# Designing a minibinder for a Mucilaginibacter DUF5648 protein

The target is a DUF5648 domain-containing protein from Mucilaginibacter.

Target sequence: MKKLITLTLLLFSSYYCFSQQTLLRYYNGKQRKHFYTTDFNEYGNGKNGWVLEGPACTVYTAEDRGRSIVPLFRYFNKQTGDHYYTLRYEEYGRGGNGYYLEGPACYINMYQAPGSVPLLKYFNPYTGDHFYTIDRHELGRGGFDGYQFKGVEGFVYPANPQR

Starting binder: QYTKRMLMLDLARNVSADSEMRKALKDAYNGDKDGFDKVQEFVQENIGNLEGSGEKPPLDADDKDEIKELIEAMFDEFEEHGVFENQ

Here is the predicted structure of the unmutated complex.
């Protein structure tokens, strides 16, 4: 009896499905910086100068390397106030070039997957801000407001405005 | 500290976003000259925009032997991750 119950529990734990969640976008007008988080409790509807701009995209809640779903790492530079999001842990590890690891911000597709869209990355060398969007019309190929297009960082899903 | 592998992965992500470039990569791997030229042009146009490569990229986009090695590496990456099957 106990061995059968143990096996049954292992089988059920193996069938966990990965859920999706909203990556929220905030802007601080005094710092001229963007910030992204899945944790609404971090800044809520806005505080400490951070204004909620809305959902940026839909992302995964957990890593699944068999489906090429990997961490999007969040780094912070205390000198510039910039948050940098990247798939490349090897670039800075726990810290480098003034950026220190804060952990995984979320989990995203490494490459184009069915229904996914590119997460576009921009950098503004005048404000020191990294900006991410799925909307190719927001900044296009760059050059607006000083933002330079830096390529596709990964693949995500359209935002769910009702959730 | 921006390595050839980091550059290959960055380029692979950008290639994967474009169905015509995914096809060009497969064609180039199979020896098609038009596919090779499209991939080389894509690399030439994009390598200067990638974060970390702005000073001196770890690859010469005009060197056809380096482009061939890059094509092989990106193709292997796409096969490993099922990119061609995931439409």
């Amino acid at each position: 009896m106990k061995k059968l119950i143990t096996l049954t529990l292992l089988l059920f734990s193996s069938y966990y499905c990965f859920s999706q969640q909203t990556l929220l976008r905030y802007y601080n007008g005094k710092q001229r910086k963007h910030f992204y988080t899945t944790d609404f409790n971090e800044y809520g509807n806005g505080k400490n100068g951070w204004v909620l701009e809305g959902p940026a995209c839909t992302v995964y809640t957990a890593e699944d390397r068999g489906r090429s779903i990997v961490p999007l790492f969040r780094y912070f530079n205390k000198q510039t106030g910039d948050h940098y999001y990247t798939l490349r842990y090897e670039e800075y590890g726990r810290g480098g070039n003034g950026y220190y690891l804060e952990g995984p911000a979320c989990y995203i597709n490494m490459y184009q997957a069915p229904g996914s869209v590119p997460l576009l990355k921009y950098f503004n060398p005048y404000t020191g801000d990294h900006f991410y969007t799925i909307d190719r019309h927001e900044l296009g190929r760059g050059g607006f407001d000083g933002y330079q297009f830096k390529g596709v960082e990964g693949f995500v899903y359209p935002a769910n405005p009702q959730r | 500290q921006y390595t050839k592998r980091m550059l290959m992965l960055d380029l692979a992500r950008n290639v994967s976003a474009d169905s015509e470039m995914r096809k060009a990569l497969k064609d180039a791997y199979n020896g098609d000259k038009d596919g090779f030229d499209k991939v080389q042009e894509f690399v030439q146009e994009n390598i200067g925009n990638l974060e970390g490569s702005g000073e001196k990229p770890p690859l010469d986009a005009d060197d056809k032997d380096e482009i061939k090695e890059l094509i092989e590496a990106m193709f292997d990456e796409f096969e490993e991750h099922g990119v061609f099957e995931n439409q």

All structures and effects described here come from computation, and none was measured in an experiment.

## The binder's first and third helices

How does Asp10Glu + Arg13His + Glu77Ala alter the interaction? In the starting binder, our template for now, Asp10 forms a salt bridge with the target's Arg88. Arg13 lies against target Leu87, Met110 and Tyr111, and Glu77 hydrogen-bonds to that tyrosine.

The predicted interaction is greatly diminished, and the mutant cannot be placed reliably on the target. Histidine lacks arginine's reach and alanine cannot make the hydrogen bond, but any of the changes could be responsible.

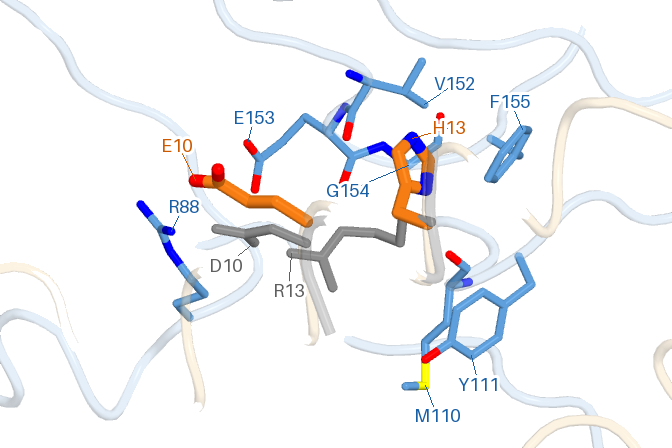
Arg13His and Asp10Glu overlaid on the template's pose near target Arg88, Met110 and Tyr111, with old side chains gray, new ones orange and target residues blue. These views use one predicted model apiece and draw its polar contacts as dashes; the text counts only contacts that most of the models share.

Would Asn49Ile + Ser53Glu be a stronger or a weaker candidate? Asn49, in helix 3, only grazes the target's Phe149 and Lys150, and loop residue Ser53 has no lasting contact.

Stronger, the prediction suggests, and this becomes the template. Ile49 packs against Phe149 and Lys150, while Glu53 brushes target Gln148. A nonpolar side chain probably suits the aromatic ring and the lysine's carbon stem, apparently outweighing Glu51's lost bonds to target Lys121 and His130.

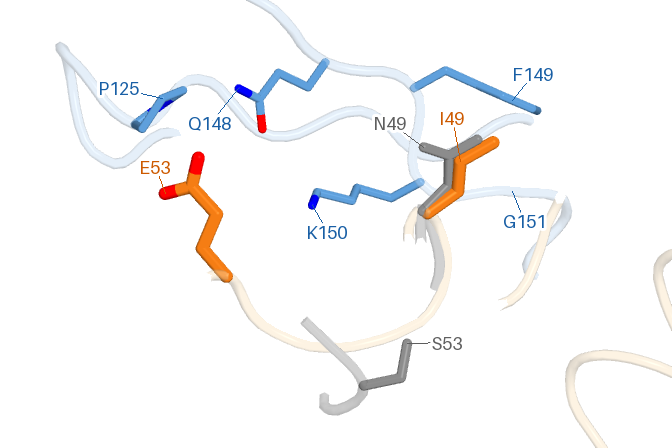
Asn49Ile and Ser53Glu beside target Gln148, Phe149 and Lys150.

True or false: Arg13Lys + Ile49Phe + Glu53Ser changes predicted binding very little? Arg13 now touches the target's Leu87, Met110, Tyr111, Phe155 and the Glu153 backbone. Ile49 and Glu53 sit as just described.

False; predicted binding deteriorates. Lys13 gains a salt bridge to Glu153 but leaves Leu87, Met110 and Phe155, hinting that arginine's broad end matters beyond its charge. Phe49 keeps isoleucine's partners and adds target Gly151, while Ser53 finds no steady partner.

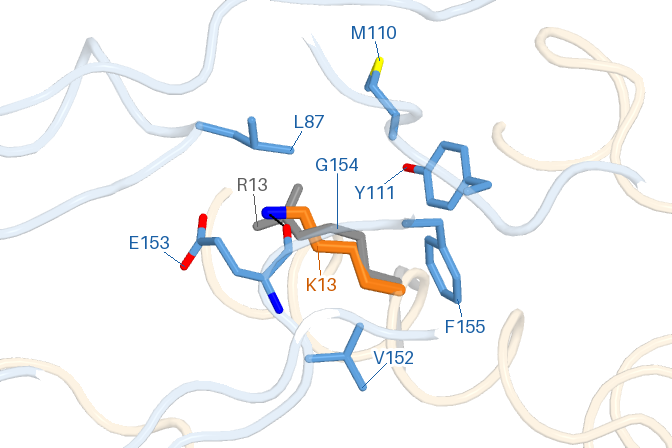
Arg13Lys among target Leu87, Met110, Tyr111, Glu153 and Phe155.

## The binder's tail and the target's Tyr111 loop

Should I prioritize Asp10Gln + Arg22Glu + Glu77Ser + Asn86Gln? Asp10 pairs with the target's Arg88 and Glu77 bonds to its Tyr111. Arg22, in helix 2, skims target Gln112, and Asn86, in the tail, rests on Pro114.

No; predicted binding falls sharply, with no dependable binding position. Neutral glutamine cannot preserve the salt bridge and serine may not reach the tyrosine, though neither is tested alone.

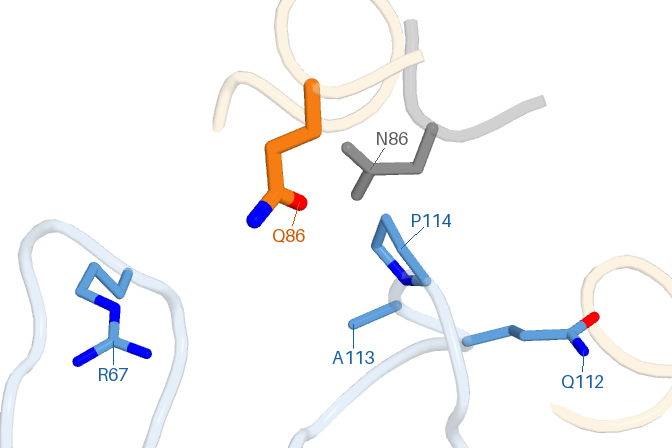
Asn86Gln overlaid on the template's pose near target Gln112, Ala113 and Pro114.

Is Leu50Val + Asn86Leu predicted to bring about stronger binding? Leu50, in helix 3, lightly touches the target's Arg88, Lys150 and Gly151, while Asn86 meets its Pro114.

No, modelled binding weakens. Val50 slips away from Gly151, and Leu86 covers target Ala113 as well as Pro114. These contacts do not explain the loss.

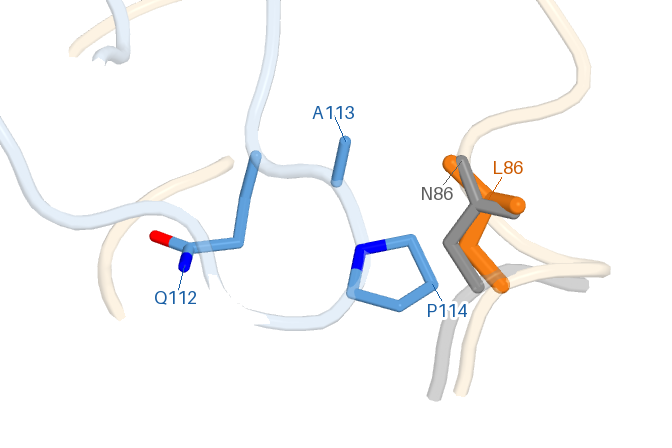
Asn86Leu beside target Gln112, Ala113 and Pro114.

## The face of the first helix

What's the likely effect of Arg13Glu + Ser16His? Arg13 stretches across the target from Leu87 to Phe155, bonding to the Glu153 backbone. Ser16 sits against target Tyr111 and bonds to the Gln112 backbone.

Likely a large loss in binding, with no reliable complex predicted. Glu13 would bring negative charge near Glu153, and histidine may be too bulky for serine's place.

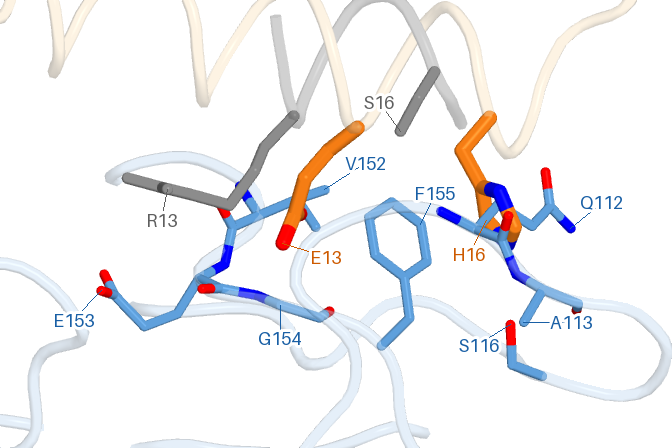
Arg13Glu and Ser16His overlaid on the template's pose near target Gln112, Glu153 and Phe155.

How does Leu9Phe + Arg13Phe + Ser16Ala + Leu50Ala alter the interaction? Leu9 grazes the target's Tyr111, and Leu50 its Arg88, Lys150 and Gly151. Arg13 and Ser16 both pack against Tyr111 and bond to the target's backbone.

The computed interaction is severely diminished, and its geometry is uncertain. Neither phenylalanine at 13 nor alanine at 16 can make side-chain hydrogen bonds, so nonpolar contact alone may be insufficient here.

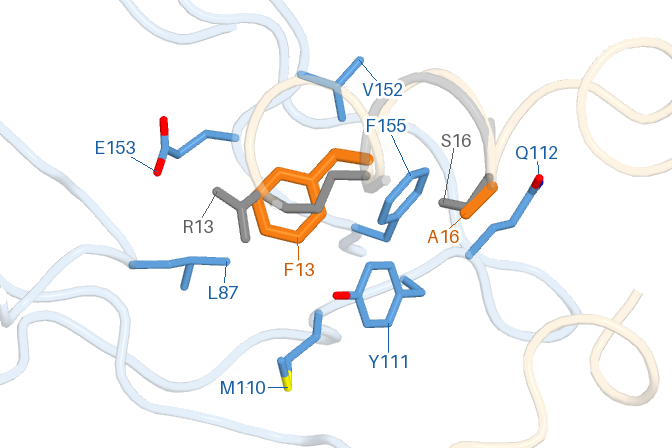
Arg13Phe and Ser16Ala overlaid on the template's pose near target Tyr111, Gln112 and Phe155.

Would Met6Arg + Asn14Val + Ile49Asp be a stronger or a weaker candidate? Met6 lies along the target's Glu90 and Glu91, Asn14 bonds to its Val152 backbone, and Ile49 covers its Phe149 and Lys150.

Much weaker, it seems, as the prediction settles on no convincing arrangement. Arginine might suit the glutamates, but valine gives up a hydrogen bond and aspartate puts charge against an aromatic ring, both plausible costs.

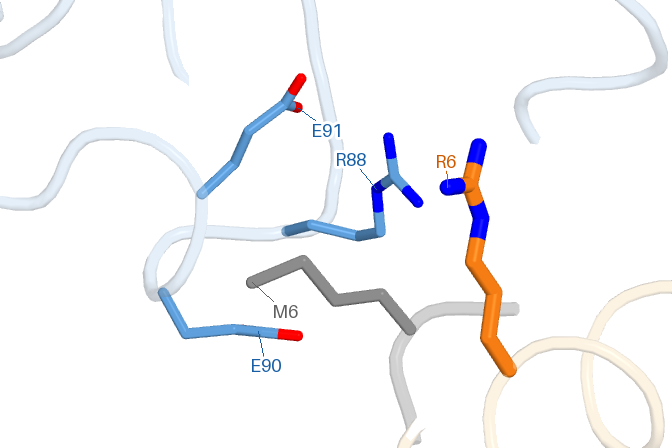
Met6Arg near target Arg88, Glu90 and Glu91.

## The loop after the third helix and its neighbors

True or false: Glu51Arg + Glu53Asp changes modelled binding very little? These loop residues only brush the target, Glu51 at Lys150 and Glu53 at Gln148.

True, by prediction, so the template stays. Arg51 has no steady partner. Asp53 hydrogen-bonds to target Tyr92 and Asn97 but approaches the like charge of Glu91, so gains and costs may cancel.

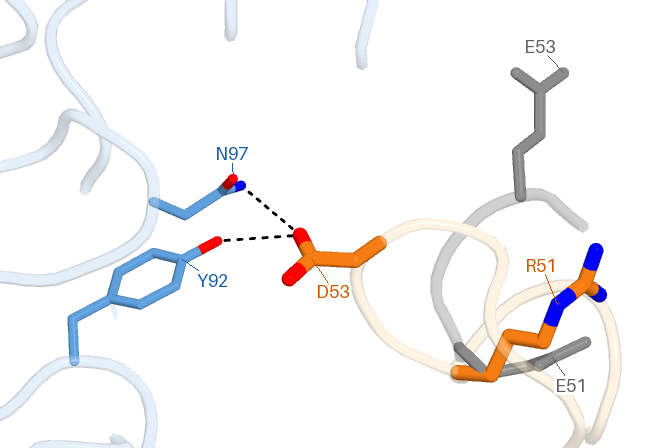
Glu53Asp and Glu51Arg with target Tyr92 and Asn97, the template overlaid on the mutant's pose.

Should I prioritize Arg13Met + Ala17Val + Leu50Ile + Glu51Asn? Arg13 holds its broad patch around the target's Tyr111 and Glu153, and Ala17 rests on its Phe155. Leu50 and Glu51 make glancing contacts around target Lys150.

No; expected binding drops steeply, and no trustworthy placement emerges. Methionine offers length without arginine's hydrogen bonding, and valine could crowd Phe155, though the cause is unresolved.

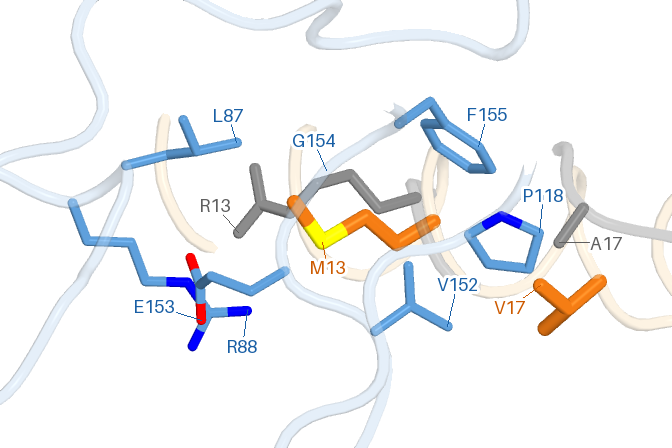
Arg13Met and Ala17Val near target Leu87, Pro118, Glu153 and Phe155.

## Around the target's Arg88 and Glu91

Is Gln1Met + Met6Leu + Leu50Val + Gly52Pro predicted to bring about stronger binding? Gln1 skims the target's Glu91, and Met6 packs against its Glu90 and Glu91. Leu50 grazes target Arg88, Lys150 and Gly151, while Gly52 has no steady contact.

Yes, predicted binding strengthens, and this becomes the template. Met1 makes a backbone-to-backbone hydrogen bond with Glu91, Leu6 adds packing on Arg88, and Val50's backbone bonds to that arginine. Pro52 brushes Arg88 and Glu91 and may stiffen the loop. Leu50Val also appears in a mutant predicted to be weaker, so the credit belongs to the combination.

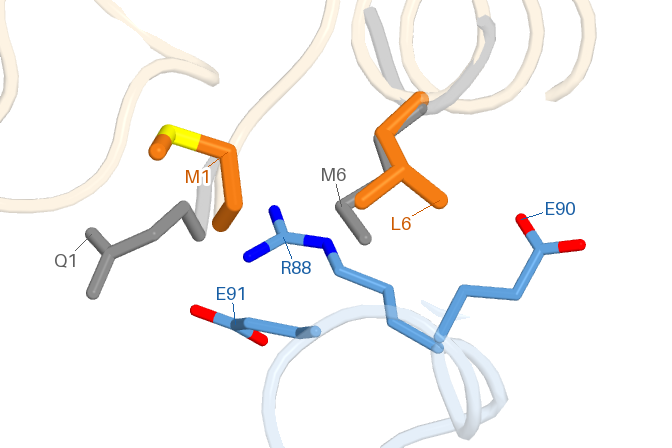
Met6Leu and Gln1Met beside target Arg88, Glu90 and Glu91.

What's the likely effect of Leu9Met + Val15Ile + Glu55His? Leu9 just reaches the target's Tyr111, while Val15, in helix 1, and Glu55, in the loop, have no regular target partners.

A gain in binding is predicted, and the template takes up all three changes. His55 packs against and hydrogen-bonds to target Glu91, whereas Met9 only brushes Met110 and Tyr111, and Ile15 makes no steady contact. Replacing an acid with a hydrogen-bond donor near Glu91 is a plausible explanation, although contacts also shift at binder residues 1, 6, 10 and 13.

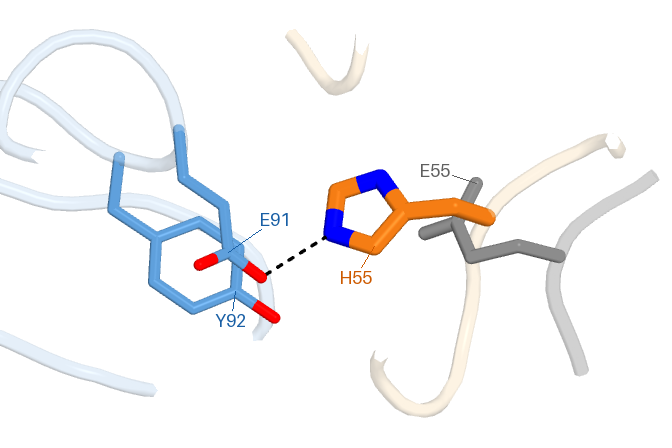
Glu55His beside target Glu91 and Tyr92.

How does Asp10Gln + Val50Glu alter the interaction? Asp10 packs against and pairs with the target's Arg88, while Val50 now only grazes its Lys150.

The modelled interaction is greatly diminished. Gln10 scarcely reaches Arg88, and Met1 loses its backbone bonds to the target. Glu50 forms salt bridges with target Arg88 and Lys121 but sits near Glu153, so its new pairings apparently cannot offset that repulsion and the lost bonds.

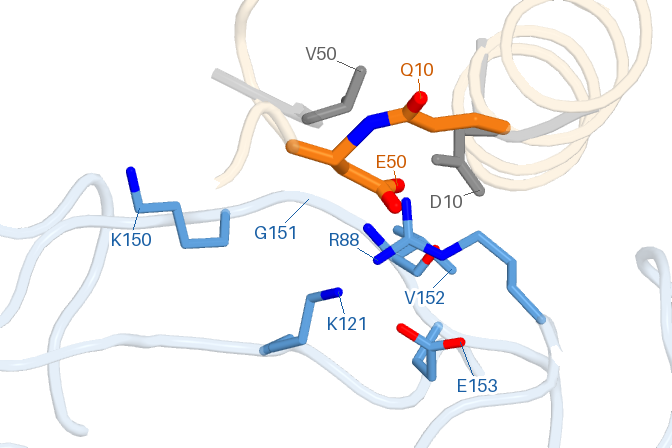
Val50Glu and Asp10Gln near target Arg88, Lys121 and Glu153.

## The binder's loop and fourth helix

Would His55Asn + Glu77Gly be a stronger or a weaker candidate? His55 packs against and bonds to the target's Glu91, and Glu77, in helix 4, does the same with its Tyr111.

Far weaker, according to the prediction. Neither replacement keeps a steady target contact, which probably explains the drop, and glycine may also loosen the helix.

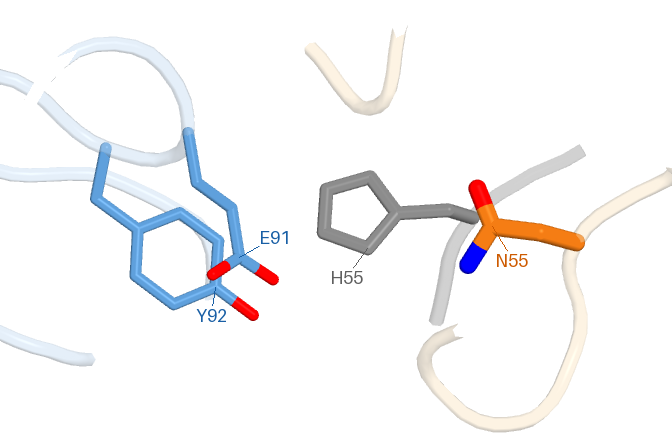
His55Asn beside target Glu91 and Tyr92.

True or false: Ser16Ala + Glu53Gly + Glu77Asp changes computed binding very little? Ser16 bonds to the target's Gln112 backbone and Glu77 to its Tyr111. In this template, Glu53 packs on target Phe123 and forms a salt bridge with Lys150.

False; predicted binding deteriorates badly. Ala16 still touches Tyr111 but loses its hydrogen bond, and Gly53 loses both partners. Asp77 preserves glutamate's contacts, making the other changes the likelier causes.

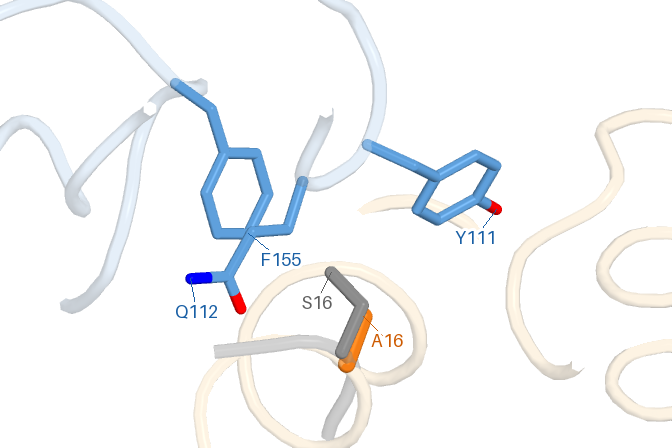
Ser16Ala beside target Tyr111, Gln112 and Phe155.

## What the target wants

The best design carries Gln1Met + Met6Leu + Leu9Met + Val15Ile + Asn49Ile + Leu50Val + Gly52Pro + Ser53Glu + Glu55His. It has a confidently modelled interface and is predicted to bind far better than the starting binder.

Final binder: MYTKRLLMMDLARNISADSEMRKALKDAYNGDKDGFDKVQEFVQENIGIVEPEGHKPPLDADDKDEIKELIEAMFDEFEEHGVFENQ

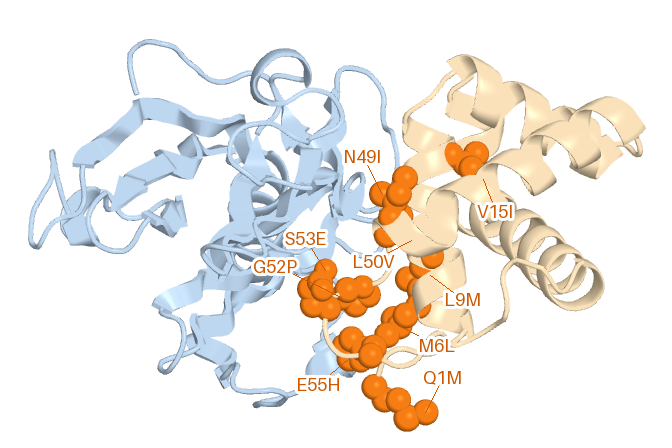
The final complex, with the target pale blue, the binder pale orange and side chains that differ from the start as orange spheres.

Because the changes came in groups, preferences at single positions are inferences. On the binder's first helix, the predictions favor Asp10 to pair with target Arg88, and long, hydrogen-bonding Arg13 across the patch from Tyr111 to Phe155. They also favor compact polar Asn14 and Ser16 against the target's backbone, and small Ala17 against its Phe155. Target Tyr111 is further held by binder His81, Val83 and an acid at 77.

Elsewhere, the predictions favor aliphatic Ile49 on target Phe149 and Lys150, an acid at binder position 53, and Met1, Leu6, Pro52 and His55 around target Arg88, Glu90 and Glu91. They argue against replacing the binder's Arg13 or Asp10, putting acids at 49 or 50, and cutting back the side chains that hydrogen-bond at 16, 55 and 77.